# Side-chain swaps in a nanobody designed against Caenorhabditis elegans profilin-1

Target, profilin-1 (pfn-1): MSGWNAYIDTMTAAAPSIKRCAIVGAADGSVWARTEADNVFKASEEELKTFVALFNDVTQVPAKGADIEGVHYVVPRTEESLIFGKKENTGFFAVKTKSAVLIAVYEGPNEVAAQVRKAVESMQTYLNNAGY

Starting nanobody (VHH): QVQLQESGGGLVQPGGSLRLSCAASGFTFSTHDMYWVRQAPEKGLEWVSTISWTGSHKWYKDSVKGRFTVSRDNAKNTLYLQMNSLKPEDAAQYYCAKWYDQLTGSFGEFDSRGQGTQVTVSS

Folding the sequences together gives this model.
Amino acid sequence: MSGWNAYIDTMTAAAPSIKRCAIVGAADGSVWARTEADNVFKASEEELKTFVALFNDVTQVPAKGADIEGVHYVVPRTEESLIFGKKENTGFFAVKTKSAVLIAVYEGPNEVAAQVRKAVESMQTYLNNAGY
Amino acid sequence: QVQLQESGGGLVQPGGSLRLSCAASGFTFSTHDMYWVRQAPEKGLEWVSTISWTGSHKWYKDSVKGRFTVSRDNAKNTLYLQMNSLKPEDAAQYYCAKWYDQLTGSFGEFDSRGQGTQVTVSS
Repeated sequence: MSGWNAYIDTMTAAAPSIKRCAIVGAADGSVWARTEADNVFKASEEELKTFVALFNDVTQVPAKGADIEGVHYVVPRTEESLIFGKKENTGFFAVKTKSAVLIAVYEGPNEVAAQVRKAVESMQTYLNNAGY
Repeated sequence: QVQLQESGGGLVQPGGSLRLSCAASGFTFSTHDMYWVRQAPEKGLEWVSTISWTGSHKWYKDSVKGRFTVSRDNAKNTLYLQMNSLKPEDAAQYYCAKWYDQLTGSFGEFDSRGQGTQVTVSS
């Protein structure tokens, strides 16, 4: 999915406090693109398969939290197509499109988290409008 | 009330340099990623550079990479753009902002930019 790497670059440029991110298939968690090199997104296939399945019923997620890259996050809130996870000064936003899940792991204060959410939701809207 | 004020624009010859400044007030500058965006006559908004809240991560539009350097001084609540090797295509009104959406080409719902500073490049 070499064309998907441009979307990774767009998200990280839009929210530079994103440390790692990925675009994965909503059905199976297959990696379409991810940050590479010094900031490799290191979630396993099995972890991603479990993670994307959380979107089948986001209302259950706050009770059990979520795991990404071997890290357990508290999930203080979800929306129909969004999961927000938090651990200390780090967190993630994950959003679902028609065929993909976008995952962004960030570090920073709440104001930065708000900017990360905006970037991820903007990409979600863009991909949905493009049929993905 | 959020205030962003750009300065440092002017007229330069091709190959010249300018340093833009953006003074920030009315919000906690040190906890926000910041953006440089420009607009040439009869063109839409064009993202130029983004810098993380600590200054540790910096991103540039491909056409300015290697020529422009974004930086910040959180103690002075000031954002900078050092522009070297300026070209006629760089001529534009330059804005700093608290947010910019590259996919929609907009500053978002609550216009988060300053008034801008003009950069003119001519021989």

The site on profilin-1 was formed mainly by two stretches of the chain. One ran from helical T10–A14 into a loop bearing P16 and S17. The other ran from loop residues G108 and P109 into a helix presenting E111, V112, Q115, K118, A119, S122, M123 and Y126. All three complementarity-determining regions (CDRs) of the nanobody met this surface.

All structures and binding effects described here were computed, and none was measured. Residues are numbered sequentially along each chain, without an antibody numbering scheme. Every swap was made in the binder, and each variant was built on, and compared with, the running best.

## CDR1 and the target's S17, E111 and Q115

Variant 1 carried D33Q, and predicted affinity fell sharply. In the starting design, binder D33 lay against target P16 and Q115, hydrogen-bonded to S17, and bonded through its own backbone to Q115, thereby linking both stretches of the site. With glutamine, the binder could not be placed reliably. The short reach of aspartate, its charge, or both may have been needed for the bond to S17.

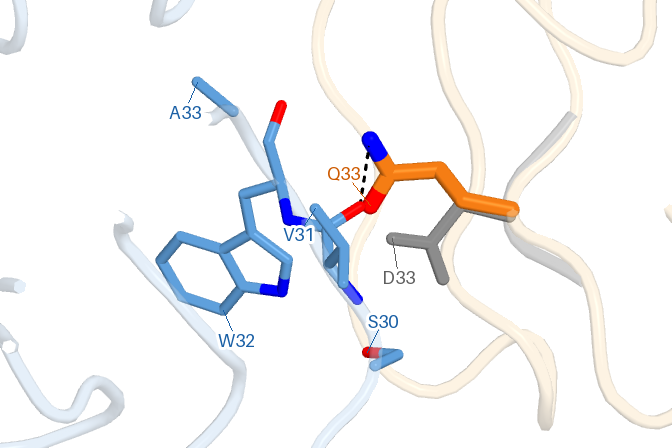
D33Q near target S30, V31, W32 and A33, with the old binder laid onto the new pose (old side chain gray, new side chain orange, target residues blue). Each close-up shows one of several predicted models, with close polar atoms joined by dashes; the text goes by what most predictions agree on, which may be fewer bonds.

Variant 2, D33F, was strongly disfavored by the calculation. It too gave no dependable model of the complex. Phenylalanine has no side-chain group able to replace the hydrogen bond to target S17, and its ring was probably too bulky for the space between P16 and Q115. D33 was retained.

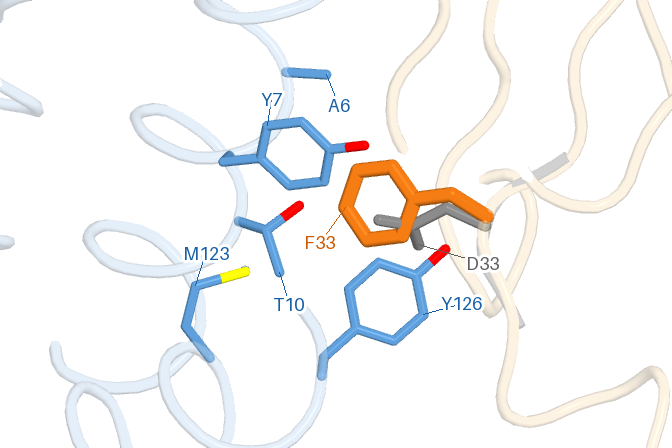
D33F with target A6, Y7, T10, M123 and Y126, the old binder superimposed on the new pose.

Variant 3 introduced H32K and was predicted to bind far worse. Binder H32 had rested against target E111 and Q115, whereas the lysine variant had no well-defined placement. Although lysine might seem a natural partner for E111, the result suggested that a flexible, charged chain could not replace a flat ring on this helix face.

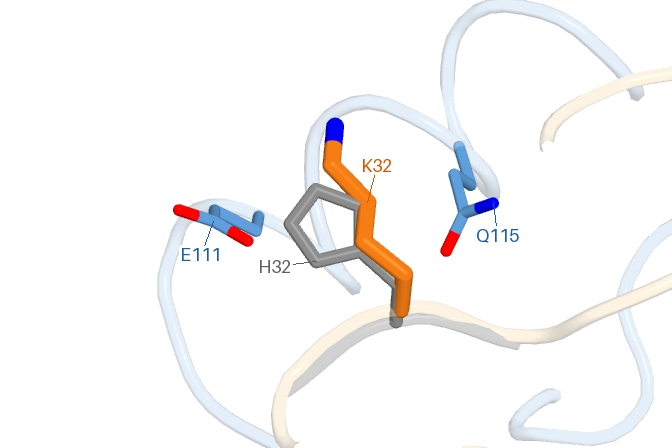
H32K beside target E111 and Q115.

With H32Y, in variant 4, predicted affinity rose. The tyrosine kept the contact with target E111 but, in this model, not that with Q115, so the contacts alone did not explain the gain. A larger ring may have covered the glutamate's methylene groups more effectively. This variant became the running best, and Y32 was carried forward.

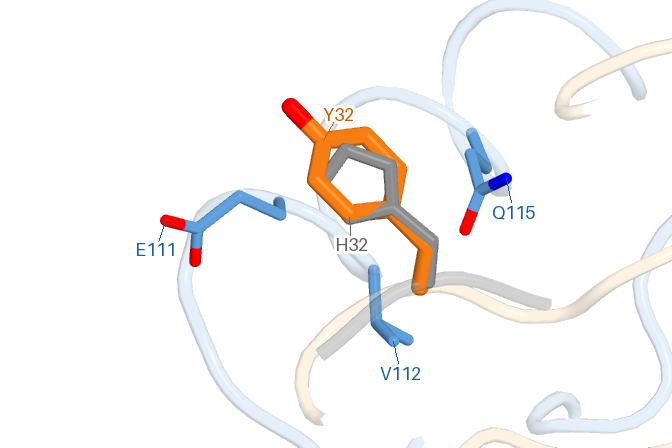
H32Y with target E111, V112 and Q115.

## CDR2 at the G108–P109 loop and CDR3 at A13–A14

Variant 5 combined W53Y with Q102I and was superior by the score. Binder Y53 lay against target G108, P109 and V112, as the tryptophan had. Binder Q102 had only grazed target A13 and A14, whereas isoleucine made close contact with both. Alanine methyl groups suit a nonpolar neighbor, which offered a plausible reason for the gain, although the effects of the two swaps were not separated. Both entered the running best.

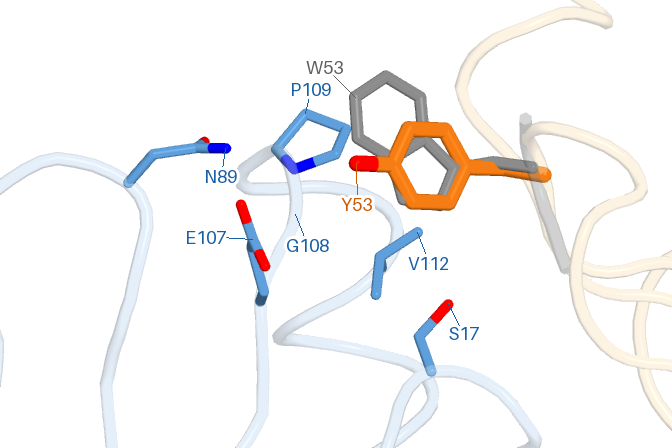
W53Y among target S17, N89, E107, G108, P109 and V112.

In variant 6, Y53E and I102Q together were predicted to be very harmful. They removed the ring covering target G108, P109 and V112 and the aliphatic contact with A13 and A14, and no trustworthy pose remained. This sequence differed only at position 53 from variant 4, which had a defined interface. A carboxylate facing a nonpolar patch was therefore the likely cause of the lost pose.

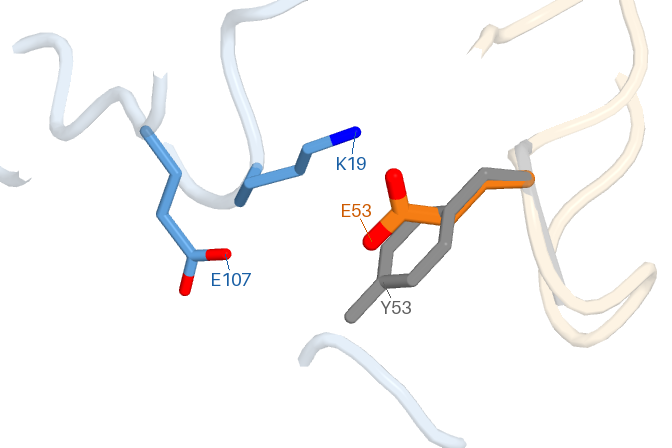
Y53E with target K19 and E107, the old binder overlaid on the new pose.

Variant 7 paired Y53S with I102Q, and predicted affinity again fell steeply. The same two binder side chains were removed, and the position of the binder was uncertain. Because serine is uncharged, charge could not account for both results. A simpler inference was that the patch around target P109 called for the broad surface of an aromatic ring. Y53 and I102 stayed.

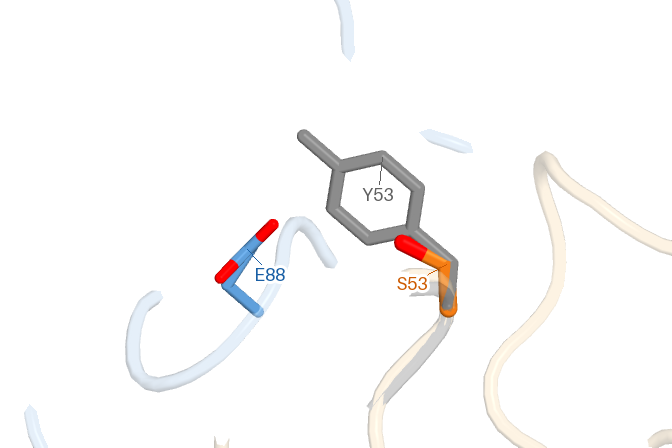
Y53S and target E88, with the old binder laid onto the new pose.

## CDR3 on the Q115 helix and CDR2 around P16

The W99R swap of variant 8 was heavily disfavored by the calculation. Binder W99 had spanned target Q115, K118 and A119, and the arginine variant yielded no reliable complex. Arginine lacks the wide nonpolar face of an indole, and it may also have been repelled by K118.

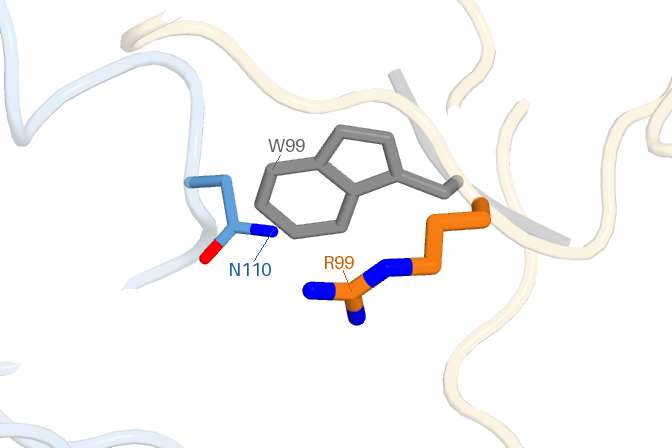
W99R and target N110, with the old binder superimposed on the new pose.

Variant 9, W59H, was predicted to bind better. Like the tryptophan, binder H59 hydrogen-bonded to the backbone of target T12 and lay against T12, A13 and P16. Both rings can donate a hydrogen bond from an NH group, which fitted the preserved interaction. The smaller ring may have been easier to accommodate, but the unchanged contacts left the improvement unexplained. H59 joined the running best.

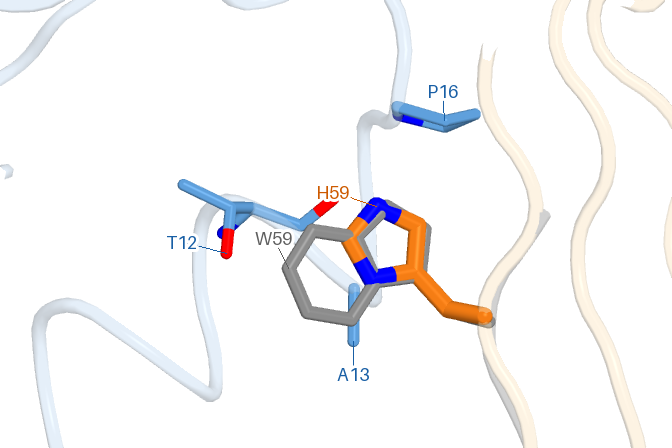
W59H beside target T12, A13 and P16.

Variant 10 carried H57V and W99L and was far inferior by the score. Binder H57 had been at the margin of target P16 and K19, and valine settled against P16. Binder L99, however, only brushed Q115 and no longer reached K118 or A119.

The changes spread across the interface. The backbones of binder D33 and K98 lost their hydrogen bonds to target Q115, and binder L103 lost contact with T10. Binder Y35 gained packing and a hydrogen bond with Q115, and binder T50 gained packing against A13, evidently without compensating. Taken with W99R, this suggested that the indole helped to organize the region around Q115, although a cost from H57V could not be excluded. Neither swap was kept.

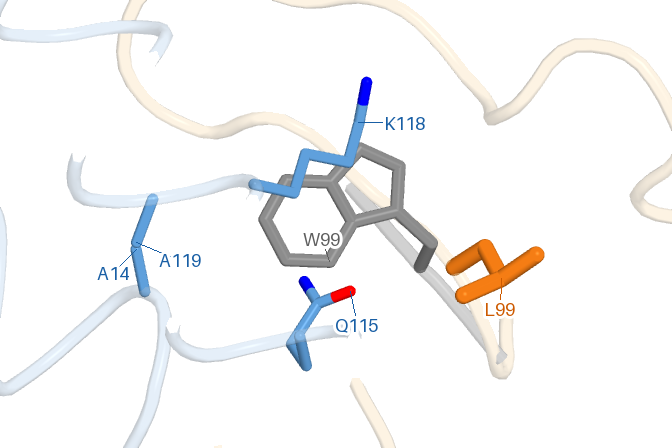
W99L with target A14, Q115, K118 and A119.

## The T10–Y126 surface and the P16–S17 loop

D33V and L103W, combined in variant 11, caused a large fall in predicted affinity. In the running best, binder D33 hydrogen-bonded to both the side chain and the backbone of target S17. Valine contacted P16 and Q115 and kept the bond from its own backbone to Q115, but made neither bond to S17. Binder W103 retained the leucine's contacts with target T10, S122, M123 and Y126 and added Y7.

Elsewhere, binder Y53, H59 and W99 lost contact with target G108, T12 and Q115, respectively. The missing bonds to S17 were a likely cause, in keeping with the other swaps at position 33, but the bulky tryptophan may also have displaced the binder. The running best was unchanged.

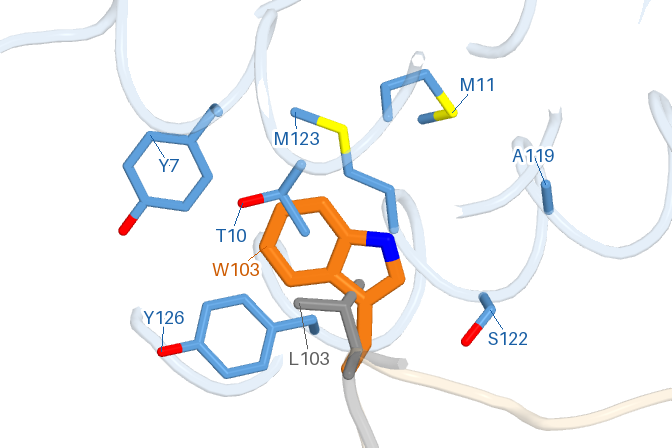
L103W among target Y7, T10, M11, A119, S122, M123 and Y126.

Variant 12, with H57N and L103F, was slightly favored by the calculation. Where histidine had made only glancing contact, binder N57 lay against target P16 and hydrogen-bonded to its backbone, a role suited to an amide donor. Binder F103 kept the leucine's partners and also reached target M11, placing a ring among methionine and tyrosine side chains. Either swap, or both, could have supplied the small gain, and both were carried forward.

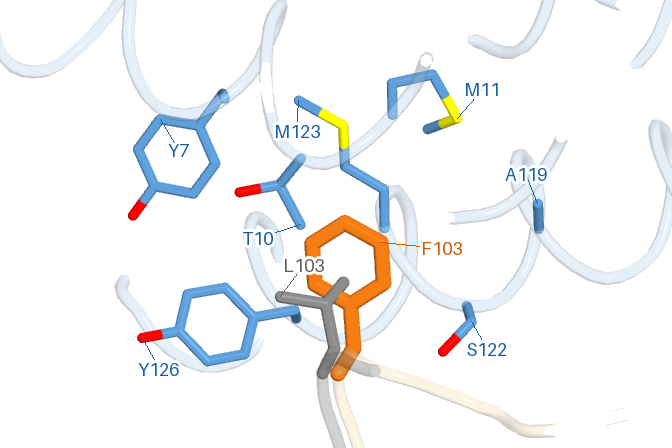
L103F among target Y7, T10, M11, A119, S122, M123 and Y126.

## CDR1 at E111 and CDR2 at A13

Variant 13 introduced Y32K and was predicted to bind worse. Binder Y32 by now contacted both E111 and Q115 of the target, while lysine scarcely reached either. The penalty was milder than that of H32K, and a defined pose survived, perhaps because the intervening swaps supported the rest of the interface. Both results pointed to a preference for a ring over a complementary charge, and Y32 remained.

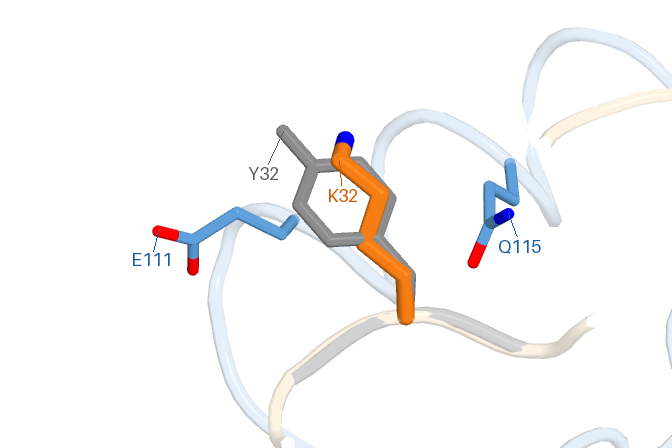
Y32K beside target E111 and Q115.

In variant 14, T50F was predicted to be severely harmful. Binder T50 had hydrogen-bonded to the backbone of target A13 and sat against P16. With phenylalanine, no convincing placement was found, presumably because the hydroxyl was lost and the ring crowded a closely fitted region. T50 was retained.

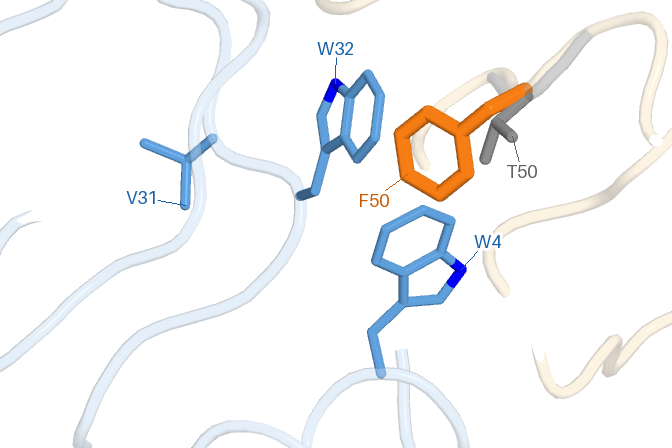
T50F with target W4, V31 and W32, the old binder overlaid on the new pose.

## The interface as a whole

The best design overall was variant 12, which differed from the start by H32Y, W53Y, H57N, W59H, Q102I and L103F. It was predicted to bind far better than the starting nanobody, and its interface was modelled with confidence.

Final design: QVQLQESGGGLVQPGGSLRLSCAASGFTFSTYDMYWVRQAPEKGLEWVSTISYTGSNKHYKDSVKGRFTVSRDNAKNTLYLQMNSLKPEDAAQYYCAKWYDIFTGSFGEFDSRGQGTQVTVSS

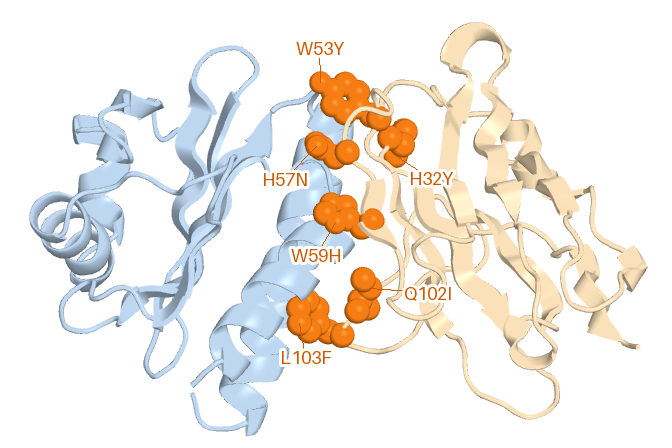
The whole final complex, with the target in pale blue, the binder in pale orange and the side chains that differ from the start as orange spheres.

Along target T12–S17, the predictions favored compact polar side chains that could form hydrogen bonds, often to the backbone: binder D33 with S17, T50 with A13, H59 with T12 and, more tentatively, N57 with P16. Binder Y35, K98 and D101 added bonds to target A14, Q115 and S122, respectively, but were not varied.

Along target G108–A119, the predictions favored aromatic rings: binder Y32 against E111 and Q115, Y53 over the patch around P109, and W99 across Q115, K118 and A119. Nonpolar side chains appeared to suit binder positions 102 and 103, with isoleucine on the target's alanines and phenylalanine against its methionines and Y126, although each was introduced alongside another swap.

The calculations argued against replacing the aspartate at binder position 33, and against a bulky ring at 50, lysine at 32, a small or acidic residue at 53, and arginine or leucine at 99. Neither a larger side chain nor an opposite charge nearby was enough in itself to raise predicted affinity.